A tyrosine sits on one helix of our target, p063, its aromatic ring flanked by charges: an arginine, an aspartate and a glutamate. We approach this site with a 125-residue nanobody, numbered sequentially along the chain rather than by an antibody scheme.

Here is the target: MNRIVASAVRYNGITFSMPAPARHSDILRPLYDLSETTAICCEQGFLTDTGEFLGRIGAKQLVKDMSQPTIRDTHRTELFSEDLW

And here is our starting design: QVQLVESGGGVVQPGRSLRLSCAASGSTSGIYAMGWYRQAPGKQRELVASIRSGSGSTNYADSVKGRFTISRDNSKNTMYLQMNSLKPEDTAVYYCYALVDISLVSGRGDMINYWGQGTQVTVSS

The two are predicted to dock like this:
Amino acid sequence: MNRIVASAVRYNGITFSMPAPARHSDILRPLYDLSETTAICCEQGFLTDTGEFLGRIGAKQLVKDMSQPTIRDTHRTELFSEDLW
Amino acid sequence: QVQLVESGGGVVQPGRSLRLSCAASGSTSGIYAMGWYRQAPGKQRELVASIRSGSGSTNYADSVKGRFTISRDNSKNTMYLQMNSLKPEDTAVYYCYALVDISLVSGRGDMINYWGQGTQVTVSS
């Protein structure tokens, strides 16, 4: 099954992720302390259960396509971690 | 949502000063950090200076330490970059950014980074 299972960011081919119910602030606050550029310049998104990284737009589409349950619908085209958990 | 509007760029001679401003508007209560990146033609975007909300802690690239000063006027939601002793190597487009915590619980939600449109700084005789 292809579904969103983690909040994630990607920078220079490296993915930093934390599984549900973690949100992007749980990743980005400590990442900012380690490397401001990594936290500021990363692509924000999610991981699927198959290990694929998707940006917020692609992840939103996957949630719609697979009818993954959400608890909020905060943005028309972008998925936010608070939409899921 | 946050909008960032930069101003203060221009063309100056080496050794002169410029002051950049970045005005933040919209849902600004969640700003975690703000700062400046710059990008010269053919180069990657690089950090210039940053300032943490709350603590006011600052960070500077080695190439600008002692010449540039970042500050923030919280009452105006405006960040400034004072650029003294400008060198031709400082020529670049300067972008302000904001990292904004858009959470139901402060610091425990989603985060979004926002960028300004960029302002050109050219240092040449």
């Amino acid at each position: 099954m292809n579904r969103i299972v983690a909040s994630a960011v990607r920078y220079n081919g490296i993915t930093f992720s934390m599984p549900a119910p973690a949100r992007h602030s749980d990743i980005l606050r400590p990442l900012y302390d380690l490397s401001e550029t990594t936290a500021i310049c990363c692509e924000q998104g999610f991981l699927t259960d198959t290990g694929e990284f998707l940006g917020r737009i692609g992840a939103k589409q996957l949630v719609k396509d697979m009818s993954q349950p959400t608890i909020r619908d905060t943005h028309r085209t972008e998925l936010f971690s608070e939409d899921l958990w | 949502q946050v909008q960032l509007v930069e101003s203060g760029g221009g063309v100056v001679q080496p050794g002169r000063s410029l002051r950049l401003s970045c005005a933040a508007s919209g849902s600004t209560s969640g700003i975690y950090a703000m700062g400046w990146y710059r990008q010269a033609p053919g180069k990657q975007r690089e950090l210039v200076a940053s300032i943490r909300s709350g603590s006011g802690s600052t960070n500077y690239a080695d190439s600008v330490k002692g010449r540039f000063t970042i500050s923030r006027d919280n009452s105006k939601n405006t960040m400034y970059l004072q650029m003294n002793s400008l060198k031709p190597e400082d020529t670049a487009v300067y972008y302000c950014y904001a990292l904004v915590d858009i959470s139901l619980v402060s610091g425990r939600g989603d985060m979004i980074n926002y960028w300004g449109q960029g302002t050109q700084v050219t240092v040449s005789s």

That tyrosine is the target's Tyr32; the binder happens to have a Tyr32 too, so I will say whose is whose. CDR1 and CDR2 meet this helix, while CDR3 stretches from the target's Ile40 to its His24 and Phe80. Every structure and every effect on binding here is computed, not measured. Each mutant changes the binder and is compared with the running best, initially the starting design.

## Mutant 1: Asn113Ile

We begin with Asn113Ile, which is predicted to be harmless, though no improvement. In CDR3, the asparagine hydrogen-bonds to the target's Gln44 and the backbone of Ile40. Isoleucine gives up those bonds and leans against Ile40 instead. Nonpolar contact may roughly repay the polar loss, and we keep the asparagine.

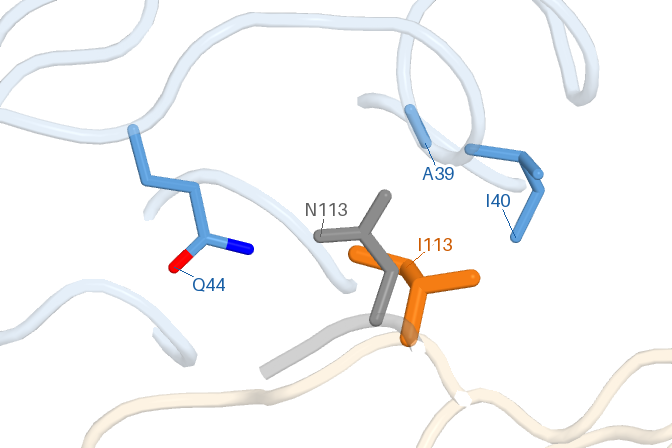
Asn113Ile near the target's Ala39, Ile40 and Gln44, with the old side chain gray, the new one orange and target residues blue. Only one of the repeated predictions is pictured each time, with dashes for its possible hydrogen bonds; only those that persist from model to model count as bonds in the text.

## Mutant 2: Tyr97Met

With Tyr97Met, predicted binding is weaker. Either side chain at this CDR3 position touches the target's Ile40, but the binder's framework Tyr37 loses its hold on the target's Thr37, and new contacts elsewhere fail to compensate. Perhaps a flexible chain supports this corner less well than a ring.

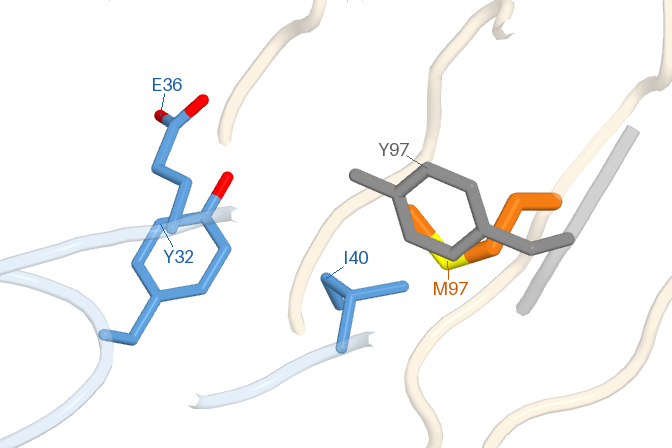
Tyr97Met with the target's Tyr32, Glu36 and Ile40.

## Mutant 3: Leu99Gln

Leu99Gln has a strongly negative predicted effect. The CDR3 leucine rests against the target's Ile40, while the glutamine mutant cannot be placed reliably on the target, leaving no new contacts to interpret. A plausible inference is that a flexible, polar amide is a poor partner for this hydrophobic patch.

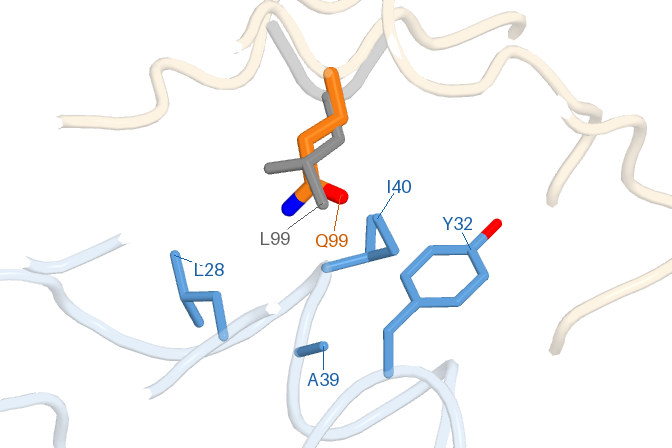
Leu99Gln with the target's Leu28, Tyr32, Ala39 and Ile40.

## Mutant 4: Asp110Ile

Further along CDR3, Asp110Ile is inferior by the score. The aspartate forms a salt bridge with the target's Arg56 and hydrogen bonds with His24 and Ser81. Isoleucine merely lies against the target's Phe80 and Glu82. Losing that polar network is the likely cost, since a hydrocarbon can replace none of it.

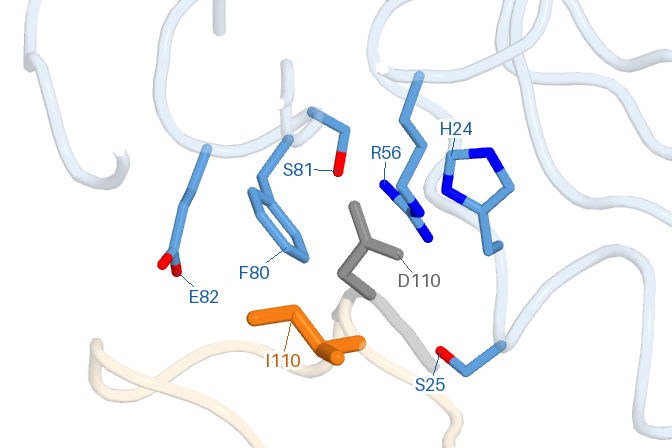
Asp110Ile with the target's His24, Ser25, Arg56, Phe80, Ser81 and Glu82.

## Mutant 5: Arg52Ser

Predicted binding is much weaker for Arg52Ser, in CDR2. Arginine lies against the target's Tyr32 and pairs its charge with Asp33. The short serine does neither, hydrogen-bonding to the target's Glu36 as the binder settles into a different position. Arginine's reach and charge both seem to suit this aromatic, acidic surface.

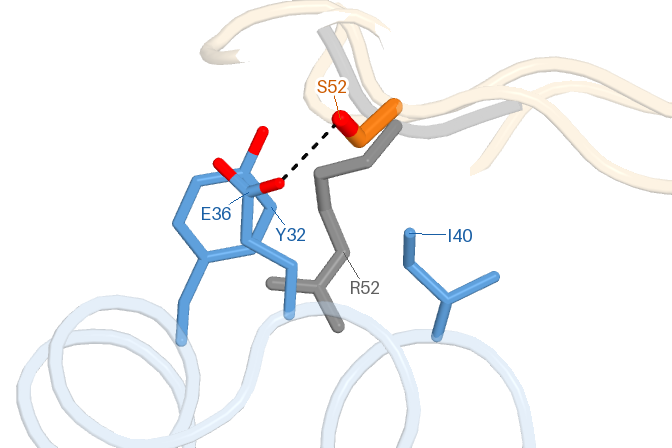
Arg52Ser with the target's Tyr32, Glu36 and Ile40, the old binder laid onto the new pose.

## Mutant 6: Tyr97His

Tyr97His is predicted to be helpful. Histidine touches the target's Ile40 just as tyrosine does, so that contact alone explains little. The binder repositions, however: its Tyr32 gains a hydrogen bond to the target's Asp33, and its Leu47 and Ser50 settle against Glu36, although its Tyr37 lets go of the target's Thr37 and Cys41. A smaller ring may permit better seating overall. This becomes the running best.

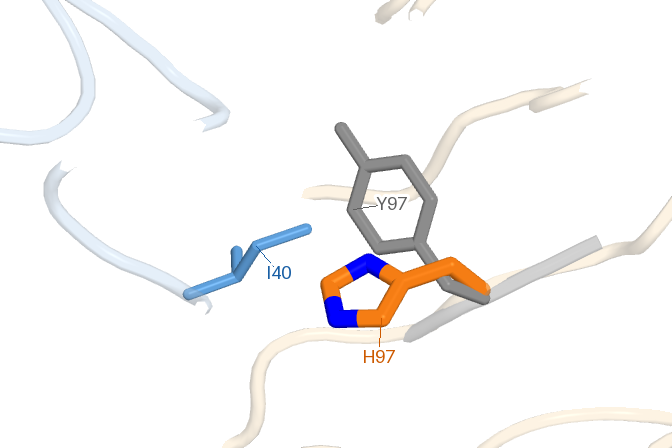
Tyr97His beside the target's Ile40, the old binder laid onto the new pose.

## Mutant 7: Ser50Leu

Back in CDR2, Ser50Leu is far inferior by the score. Serine hydrogen-bonds to the target's Glu36, whereas leucine only presses against Glu36 and Tyr32. The binder's Asn59 loses its bond to Glu36 as well. The carboxylate is probably left beside a greasy group without its polar partners.

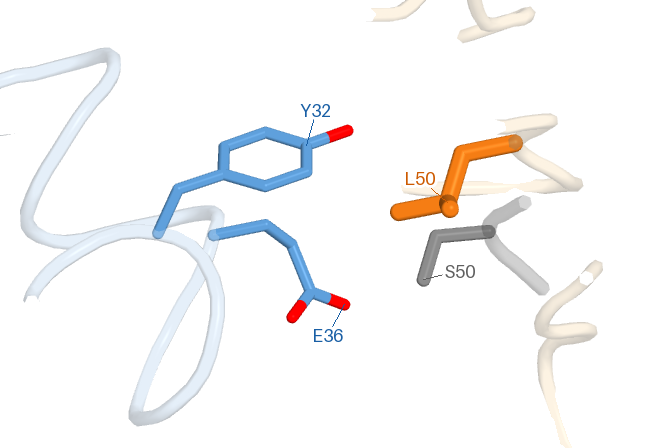
Ser50Leu with the target's Tyr32 and Glu36.

## Mutant 8: Gly107Ser

For Gly107Ser, the predicted effect is neutral. In the running best, this CDR3 glycine only grazes the target's Arg23 and Glu82, and serine does the same. The added hydroxyl finds no partner on the target, so glycine stays.

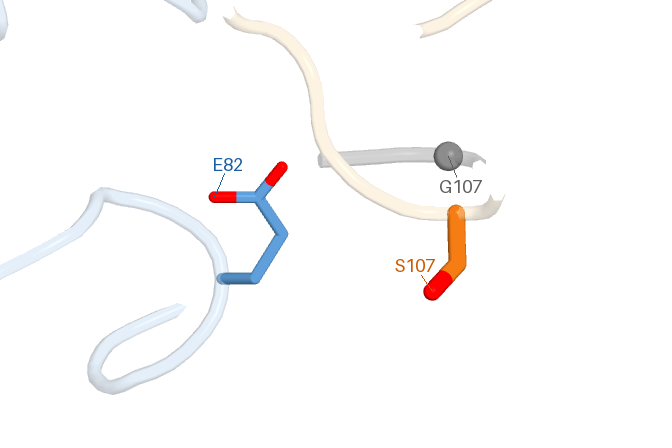
Gly107Ser near the target's Glu82.

## Mutant 9: Gly107Tyr

Gly107Tyr leaves predicted binding essentially unchanged. The large ring reaches the target's Arg72 and Thr74, but nearby the binder's Gly109 trades its backbone-to-backbone bonds with His24 and Ser25 for other bonds. Gains and losses may cancel at this tolerant position, and again glycine stays.

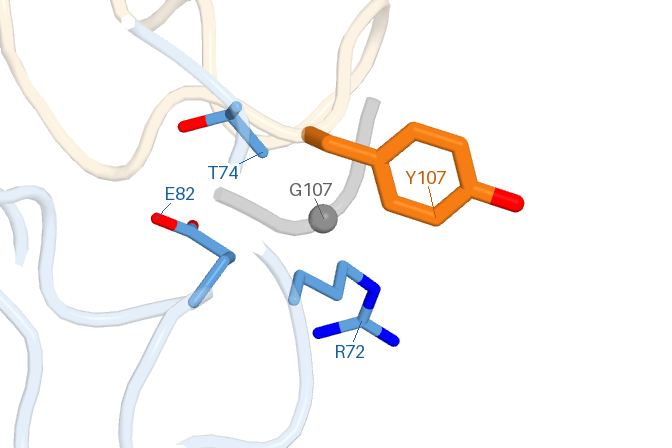
Gly107Tyr with the target's Arg72, Thr74 and Glu82, the old binder laid onto the new pose.

## Mutant 10: Asn59Lys

Asn59Lys, in CDR2, is predicted to be harmful. Lysine replaces asparagine's hydrogen bond to the target's Glu36 with a salt bridge and also bonds to the backbone of Asp33. That sounds attractive, but close contact with Glu36 is lost, both here and at the binder's Leu47. A long side chain may disturb the fit more than its charge helps.

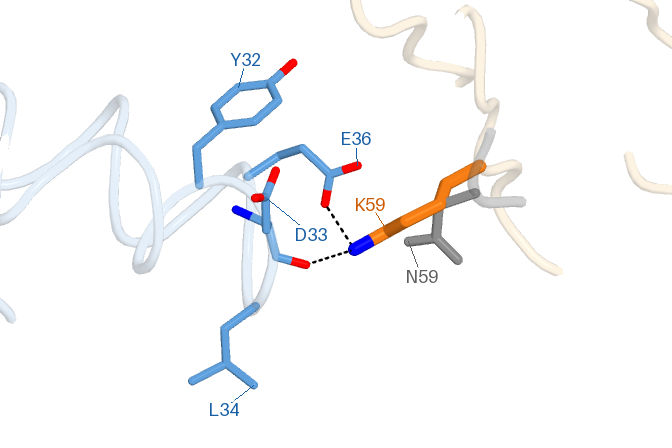
Asn59Lys with the target's Tyr32, Asp33, Leu34 and Glu36.

## Mutant 11: Met111Arg

The predicted effect of Met111Arg is sharply negative. This CDR3 methionine nestles among the target's Ser25, Leu28 and Arg29, with its backbone bonded to Gln44. Arginine abandons those contacts for the target's Phe80 and a salt bridge with Glu78. Presumably a positive charge is unwelcome beside Leu28 and Arg29, and the new bridge cannot make up for the vacated niche.

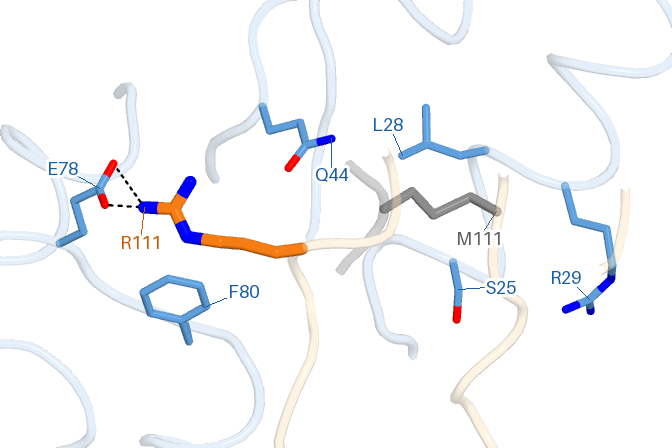
Met111Arg with the target's Ser25, Leu28, Arg29, Gln44, Glu78 and Phe80.

## Mutant 12: Ala33Phe

In CDR1, Ala33Phe makes predicted binding much weaker. Alanine's methyl sits against the target's Tyr32, while phenylalanine extends to Glu36 and Ala39 instead. The binder's Tyr32 loses contact with the target's tyrosine, and its Leu47 and Ser50 no longer lie snugly against Glu36. The ring appears too large for this space.

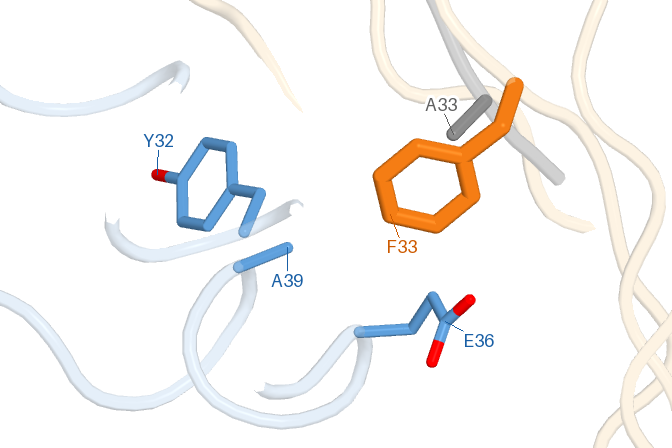
Ala33Phe with the target's Tyr32, Glu36 and Ala39.

## Mutant 13: Leu99Tyr

Leu99Tyr is superior by the score. In the running best, leucine touches the target's Tyr32. Tyrosine keeps that contact, extends across Ala39 and Ile40, and hydrogen-bonds to the backbone of Ala39. Unlike glutamine, it offers a broad hydrophobic face along with its polar tip, which probably explains the difference. We carry it forward with His97.

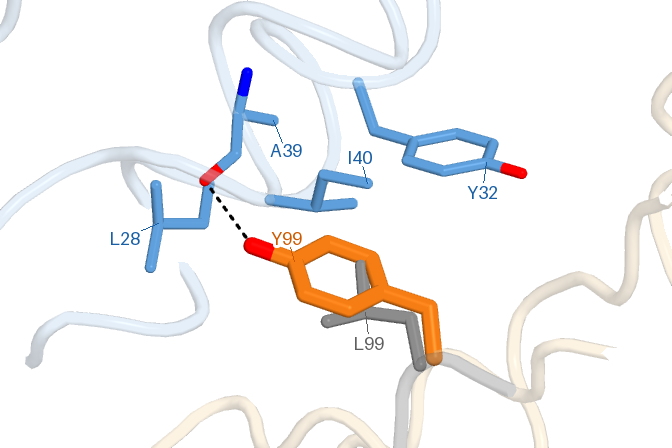
Leu99Tyr with the target's Leu28, Tyr32, Ala39 and Ile40.

## Mutant 14: Gly109Asp

Gly109Asp has a positive predicted effect. Glycine reaches the target's His24 and Ser25 through its backbone alone. Aspartate hydrogen-bonds to their backbones and to the side chains of His24 and Ser81, while its own backbone engages Arg56 and Glu82. The binder's Asp110 also gains a bond to the target's Gln44.

This richer network seems to outweigh the like charge of nearby Glu82 and the loss of that glutamate's salt bridge with the binder's Arg108. Asp109 joins the running best.

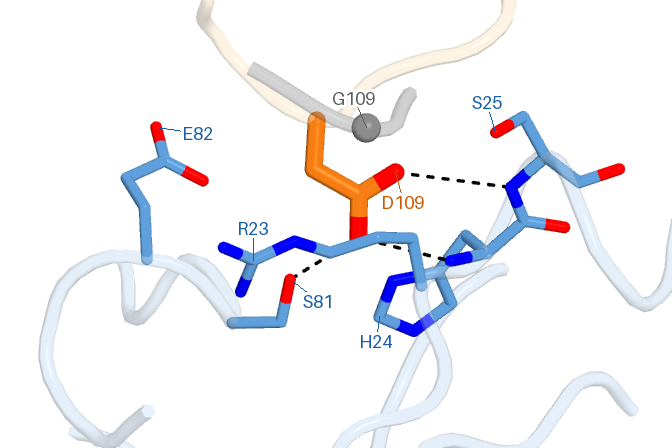
Gly109Asp with the target's Arg23, His24, Ser25, Ser81 and Glu82.

## Mutant 15: Asn59Asp

Asn59Asp is neither superior nor inferior by the score. Aspartate stays against the target's Glu36, but loses the hydrogen bond and brings like charges together. The contacts do not explain why this goes unpunished, though alongside the lysine result it hints that size matters more than charge here. We retain asparagine.

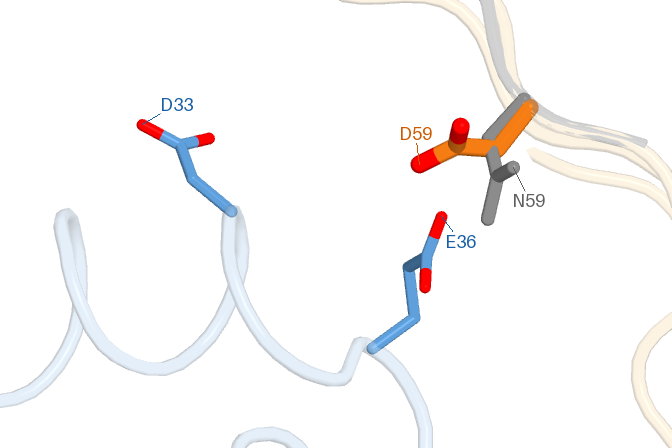
Asn59Asp with the target's Asp33 and Glu36.

## Mutant 16: Ser50Arg

Ser50Arg is predicted to be harmless, with no real gain. Arginine touches the target's Tyr32 and replaces serine's hydrogen bond to Glu36 with a salt bridge, but the binder's Arg52 loses its own bridge to that glutamate. We may simply be swapping partners. Unlike leucine, arginine still offers Glu36 a polar group, which could explain why its bulk is tolerated. Serine stays.

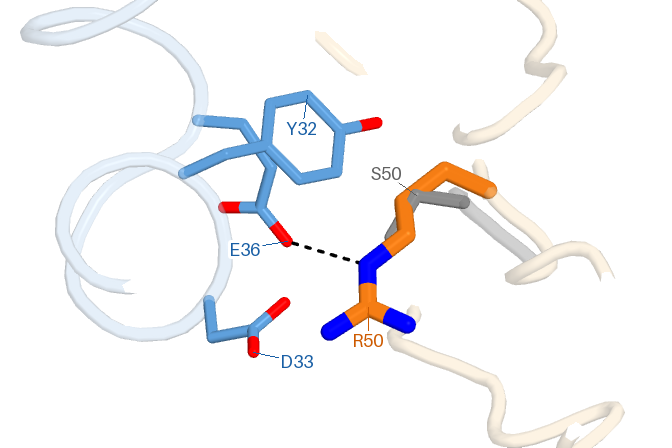
Ser50Arg with the target's Tyr32, Asp33 and Glu36.

## What this target wants

The overall best is Tyr97His/Leu99Tyr/Gly109Asp, far superior to the starting design by the score, with a confidently modelled interface.

Here is its sequence: QVQLVESGGGVVQPGRSLRLSCAASGSTSGIYAMGWYRQAPGKQRELVASIRSGSGSTNYADSVKGRFTISRDNSKNTMYLQMNSLKPEDTAVYYCHAYVDISLVSGRDDMINYWGQGTQVTVSS

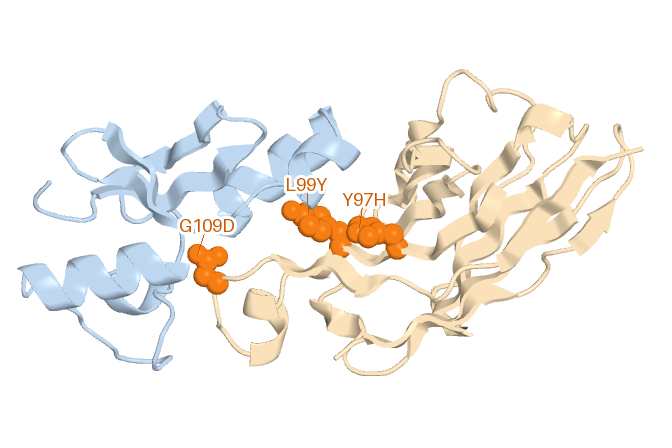
The whole final complex, with the target pale blue, the binder pale orange and the side chains that differ from the start as orange spheres.

Around the target's Tyr32 and Ile40, the predictions favor a small binder residue at 33, histidine's compact ring at 97, and tyrosine at 99 to span the patch. Facing the target's acidic Asp33 and Glu36, they favor arginine at 52, a hydrogen-bond donor at 50 and a short polar residue at 59. Toward the target's His24 and Arg56, they favor aspartates at 109 and 110, followed by methionine at 111 against Leu28. Positions 107 and 113 tolerate the changes tried.

What should we avoid? The predictions argue against bulk at 33, a short side chain at 52, methionine at 97, glutamine at 99, and hydrocarbons in place of the polar groups at 50 and 110. They also caution against chasing salt bridges: those introduced at 50, 59 and 111 bring no predicted gain, and each comes with the loss of contacts the binder already has.